Our target is adenosylcobinamide kinase from Bacillales, an enzyme of coenzyme B12 biosynthesis. The site we are looking at is a patch of helical surface and the loops around it, and its partner is a helical minibinder of 67 residues.

Here is the target: MVRGTLTFISGGVRSGKTGFAEEWLMNQSCSRLIYLATGVANDSEMEQRIKRHQQDRKDYKNNWLTIEQPRQIEEVLPSIQPGDGVLIDCITTWLANELYEGWAMDDPCFKRENCMHEKERRFHETISSLLKNGTTVVVISNEVLDEPISKIPDVVIYQQWLGMLHQWLVKESDYAYELTYGLAKKWK

And here is the starting binder: NYEKIRKLLNEVEDILEKHPEKRERIDEDDLRRAQEILDAAGGKDLPDPEEAFNAYVIIQLLIVQVQ

All the structures are computed, so every effect on binding is a prediction rather than a measurement.

At the start, the binder's fourth helix lies across target residues that include T93, A96, Y100, V155 and Y158. Its first helix meets target W103, and the stretch around its second helix reaches target R14 and E147. We compare each design with the best so far, which I call the incumbent.

Consider F53W. Relative to the starting binder, the predicted affinity is lowered. In the fourth helix, F53 rests against target N97, Y100 and E101, whereas the tryptophan variant cannot be placed reliably. The larger ring may be hard to accommodate there, and the starting binder remains the incumbent.

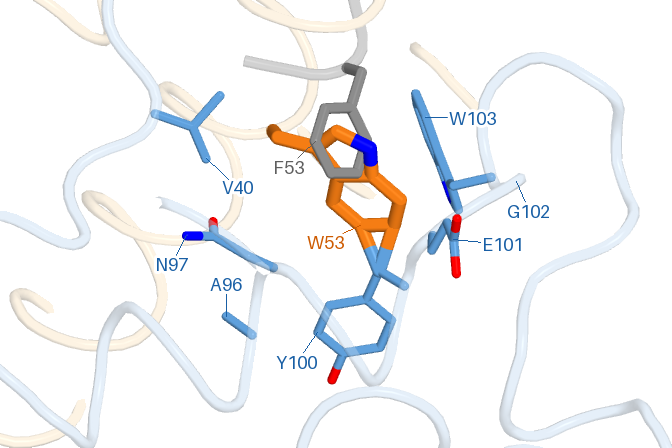
F53W is shown near target N97, Y100 and E101, with the old side chain in gray, the new one in orange and target residues in blue. Here and below, any dashes link polar atoms that lie close in one sampled model; only those that persist from model to model count as bonds in the text.

For the binder in complex with the target, E24F is predicted to be roughly affinity-neutral. E24, in the second helix, has a backbone hydrogen bond with target R14 and also bonds to target Y181. Phenylalanine keeps the backbone bond, gives up the other, and leans against both residues. The trade appears even, and we keep the incumbent.

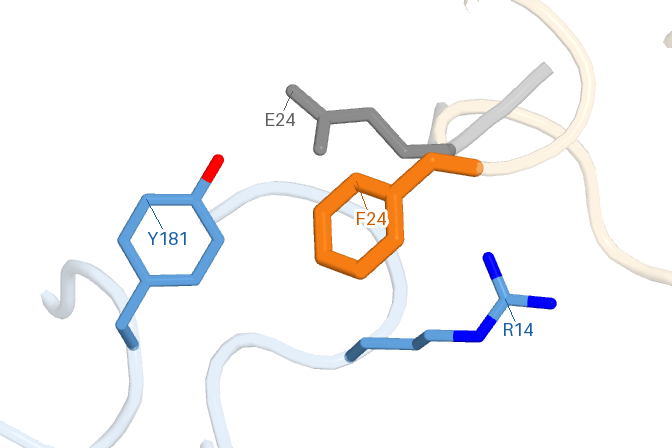
E24F is shown with target R14 and Y181.

Once I26Q is introduced, the modeled interaction weakens. I26 sits in the loop after the second helix and shares a backbone hydrogen bond with target R14. Glutamine has the same backbone atoms, yet the pose becomes uncertain, so perhaps the branched, nonpolar isoleucine helps to shape this loop. Isoleucine stays.

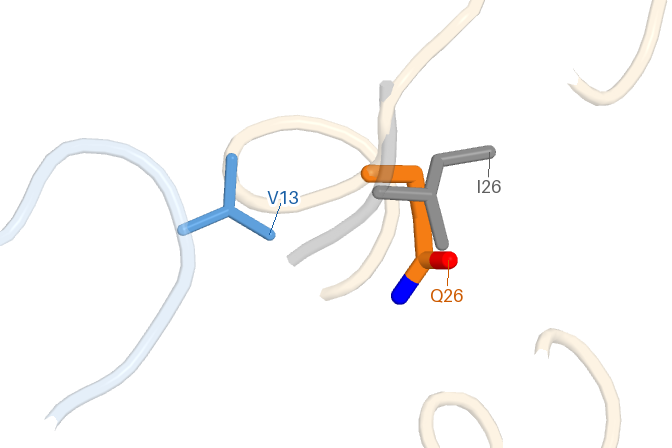
I26Q is laid onto the earlier design's pose, beside target V13.

Looking at E24D, the predicted binding verdict is favorable. Aspartate keeps the negative charge on a shorter side chain. The backbone bond to target R14 survives and the bond to target Y181 disappears, so the contacts alone do not explain the gain. This design becomes the incumbent, and D24 is carried forward.

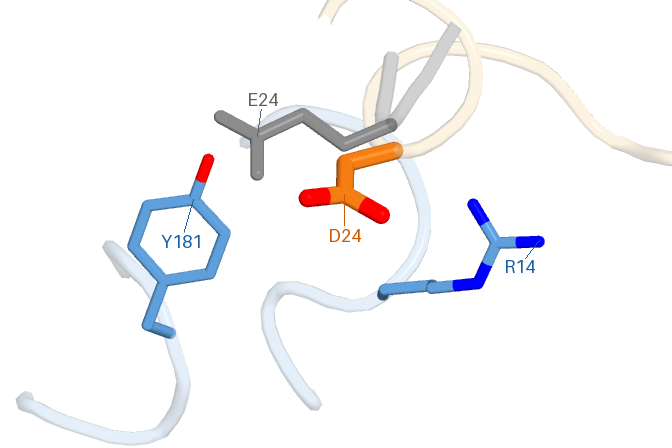
E24D is shown with target R14 and Y181.

Now consider E28G. Against the new incumbent, the computed affinity falls. E28, in the third helix, only grazes target R14, and glycine makes no lasting contact. Binder D24 gains a salt bridge to R14, but evidently that is not enough. Glycine's flexibility may destabilize the helix, and we keep glutamate.

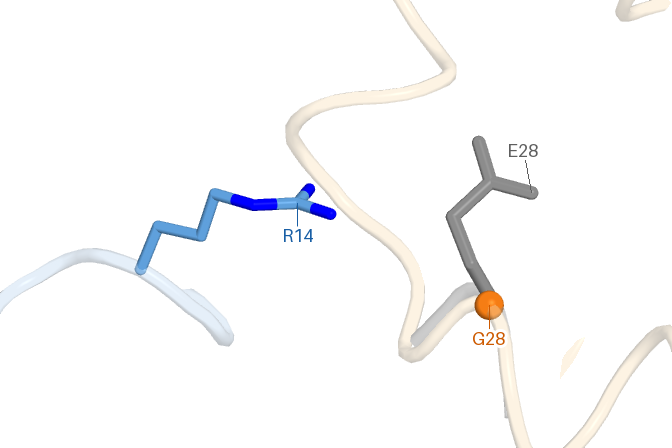
E28G is shown next to target R14.

In the modeled complex, R33P is a strongly affinity-reducing change. From the incumbent's third helix, R33 forms a salt bridge with target E45 and a hydrogen bond to the backbone of target V40. With proline, no dependable arrangement emerges. Proline can supply neither interaction and probably distorts the helix too, so R33 remains.

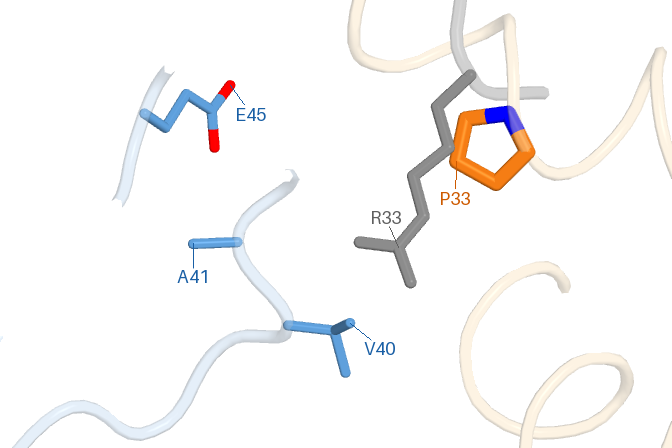
R33P is shown with target V40, A41 and E45.

Once I5Y is introduced, the predicted interaction weakens sharply. I5 gives the first helix a nonpolar contact with the ring of target W103, while the tyrosine variant finds no convincing position. A long aromatic side chain may simply not fit where isoleucine does. The incumbent stands.

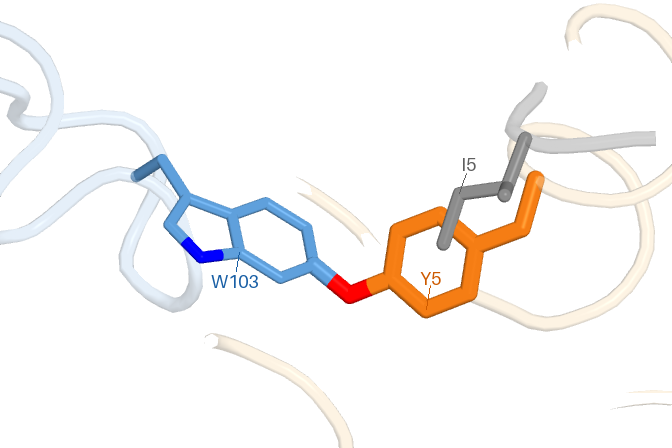
I5Y is shown beside target W103.

For L61R, the computed verdict is strongly unfavorable. L61, on the fourth helix, nestles against target T93 and A96. Arginine leaves the binding geometry unresolved, plausibly because a long, positively charged side chain is difficult to house in that space. We keep leucine.

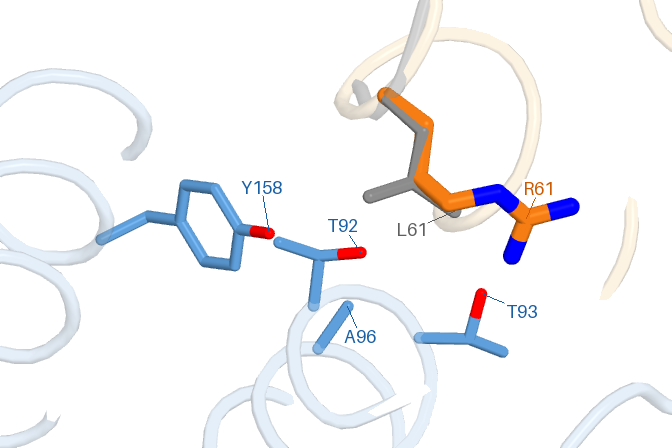
L61R is shown among target T92, T93, A96 and Y158.

Take Q67D, at the binder's C-terminus. The expected affinity is lower than the incumbent's. Both glutamine and aspartate touch target S150 and hydrogen-bond to it, so the local contacts offer no explanation. Farther off, target R14 gains a salt bridge with binder D24 and loses its backbone bond with binder I26. The replacement is set aside.

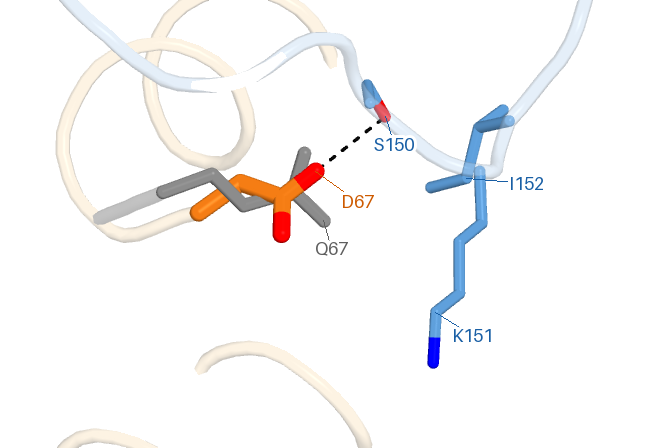
Q67D is shown with target S150, K151 and I152.

The L61E variant is predicted to be about affinity-neutral. Where leucine touches target T93 and A96, glutamate lies against T93 and hydrogen-bonds to its side chain and backbone. Those polar bonds may make up for the lost contact with A96. With no clear gain, the incumbent keeps its leucine.

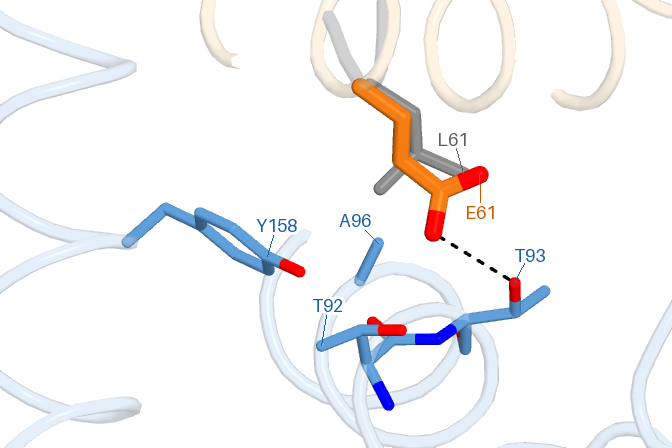
L61E is shown among target T92, T93, A96 and Y158.

With L61M in place, the modeled interaction weakens. Leucine's fit against target T93 and A96 gives way to an uncertain pose, so being hydrophobic is not sufficient here. Taking arginine, glutamate and methionine together, I infer that this spot accepts a compact branched shape or well-placed hydrogen bonds. Leucine stays again.

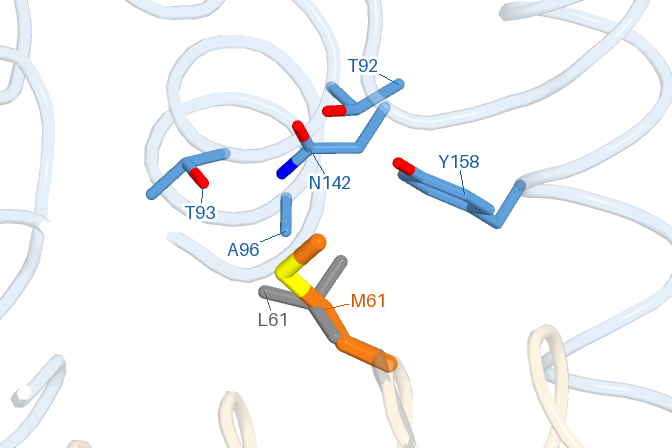
L61M is shown with target T92, T93, A96, N142 and Y158.

Looking at I26M, the predicted verdict is heavily unfavorable. The incumbent's loop has its backbone bond to target R14, but the methionine variant cannot be positioned with any assurance. Since both a polar and a nonpolar replacement lose ground, isoleucine's branching close to the backbone may be what matters. We retain it.

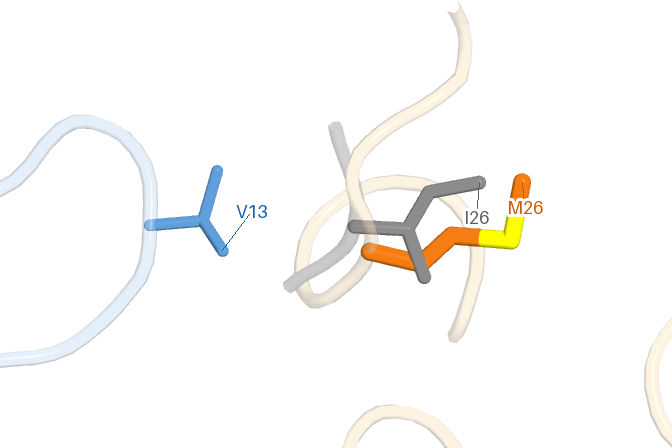
I26M is shown beside target V13.

Consider D24P. The computed affinity drops far below the incumbent's. D24 holds a backbone hydrogen bond with target R14, as glutamate and phenylalanine do here, while proline yields no trustworthy pose. Its ring restricts the backbone and removes the amide hydrogen, which could upset the local geometry. D24 remains.

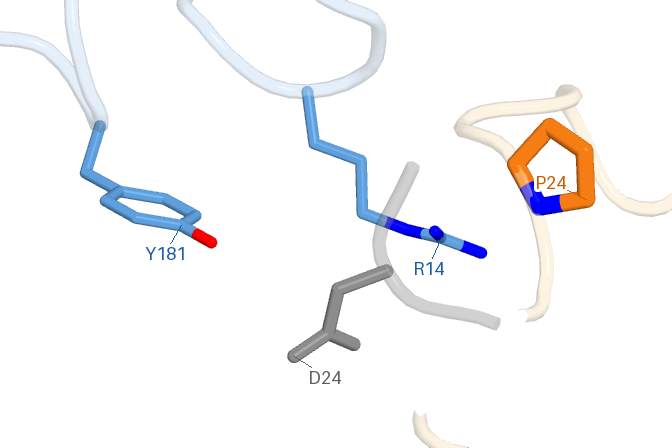
D24P is laid onto the earlier design's pose, with target R14 and Y181.

For the modeled complex, N1Q is an essentially affinity-neutral change. At the binder's N-terminus, asparagine touches target W103. Glutamine does too, and also reaches target A104, hydrogen-bonding to its backbone. Extra contacts may be worth little at a mobile chain end, and the incumbent is unchanged.

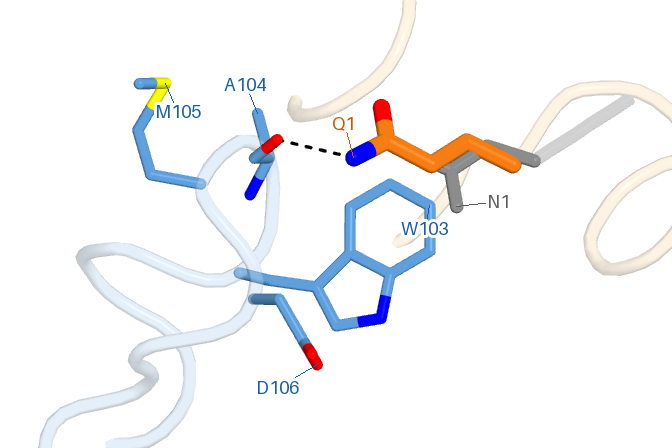
N1Q is shown with target W103, A104, M105 and D106.

Once F53E is introduced, the predicted interaction strengthens greatly. Phenylalanine lies against target N97, Y100 and E101. Glutamate keeps the E101 contact and hydrogen-bonds to the backbone of target G102 and W103. A carboxylate is a good acceptor for a loop's amide hydrogens, which probably explains its advantage over either aromatic ring.

Elsewhere, binder V57 gains contact with target Y100 and binder L61 with target Y158, although binder I26 loses its backbone bond to target R14. The incumbent is now E24D+F53E.

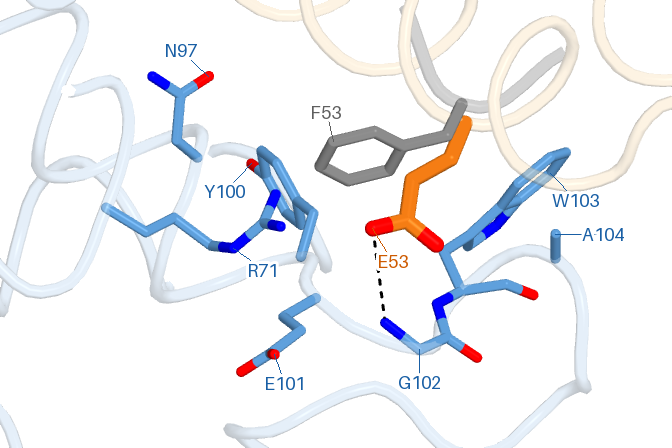
F53E is shown with target R71, N97 and the stretch from Y100 to A104.

Turning to Y56R, the predicted verdict is strongly unfavorable. Y56, in the fourth helix, sits against target Y100 and W103 and hydrogen-bonds to target D154. Arginine still touches both rings but loses that bond, despite a charge complementary to D154. Binder E53 also loses its hold on target E101, G102 and W103, and binder D30 approaches the like-charged target D43.

New contacts from binder E11 to target I152 and binder R33 to target N42 do not compensate. Tyrosine may help to position E53, and we keep it.

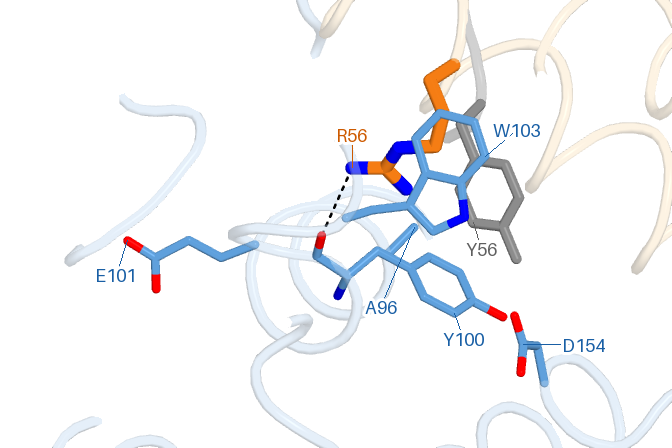
Y56R is shown with target Y100, E101, W103 and D154.

Next, consider V57S. Relative to the incumbent, the expected affinity is lowered. Valine, on the same helix, fits against target A96 and Y100, whereas serine only skims them and target N97. Binder L61 also loses contact with target T93 and A96. A small polar residue seems to leave this patch underfilled, so valine stays.

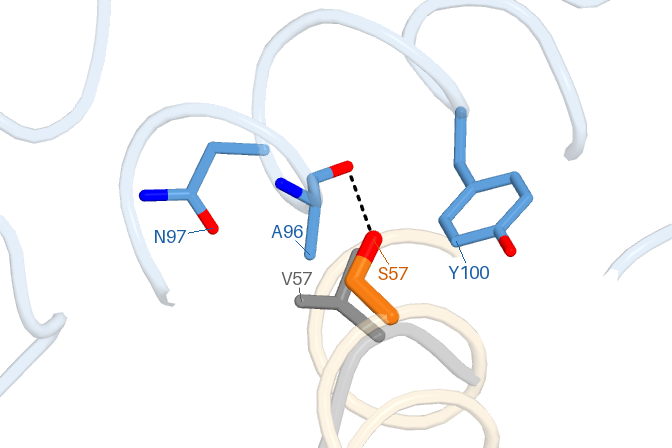
V57S is shown with target A96, N97 and Y100.

For the binder in complex with the target, Q60F is predicted to enhance affinity. Glutamine, in the fourth helix, touches target Y100, while phenylalanine spans target Y100, D154, V155 and Y158. Its broad ring probably fills this largely nonpolar surface better.

Salt bridges also appear from binder K4 to target D106 and from binder E53 to target R71, and binder I26 regains its backbone bond to target R14. In exchange, binder Y56 loses its bond to target D154, and binder I63 leaves target I152 and V155. This design becomes the incumbent.

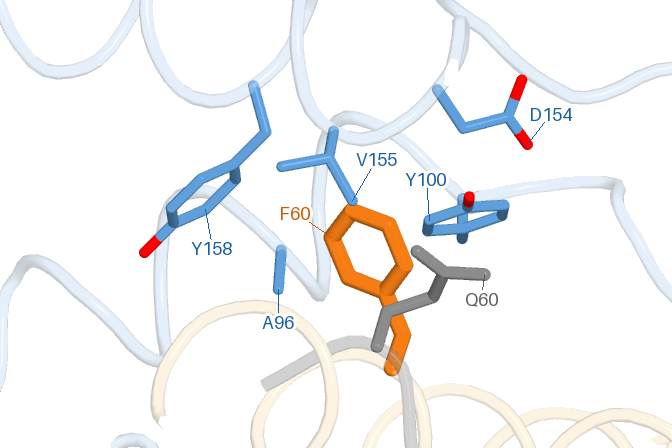
Q60F is shown with target A96, Y100, D154, V155 and Y158.

The best design of the series is therefore E24D+F53E+Q60F. Its predicted binding is far better than that of the starting binder, and its interface is modeled with confidence.

Here is its sequence: NYEKIRKLLNEVEDILEKHPEKRDRIDEDDLRRAQEILDAAGGKDLPDPEEAENAYVIIFLLIVQVQ

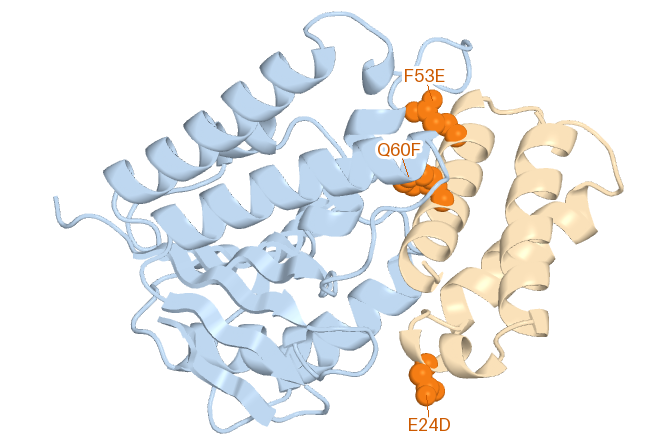
The whole final complex is shown with the target in pale blue, the binder in pale orange and the side chains that differ from the start as orange spheres.

So what does this target want from a binder? The predictions favor an interface carried by the fourth helix, with glutamate at 53 to meet the target backbone from G102 to A104, and phenylalanine at 60 to cover target Y100, V155 and Y158. Between them, they favor tyrosine at 56 against the target's aromatic rings and a nonpolar valine at 57. Position 61 suits leucine and tolerates glutamate.

Around that core, the models favor isoleucine at 5 against target W103, aspartate at 24 and isoleucine at 26 beside target R14, and arginine at 33 opposite target E45. They argue against proline at 24 or 33, glycine at 28, larger rings at 5 or 53, arginine at 56 or 61, methionine at 26 or 61, glutamine at 26, serine at 57 and aspartate at 67. Above all, they favor a hydrogen-bond acceptor facing the target's loop backbone, with well-fitted nonpolar side chains along its helices.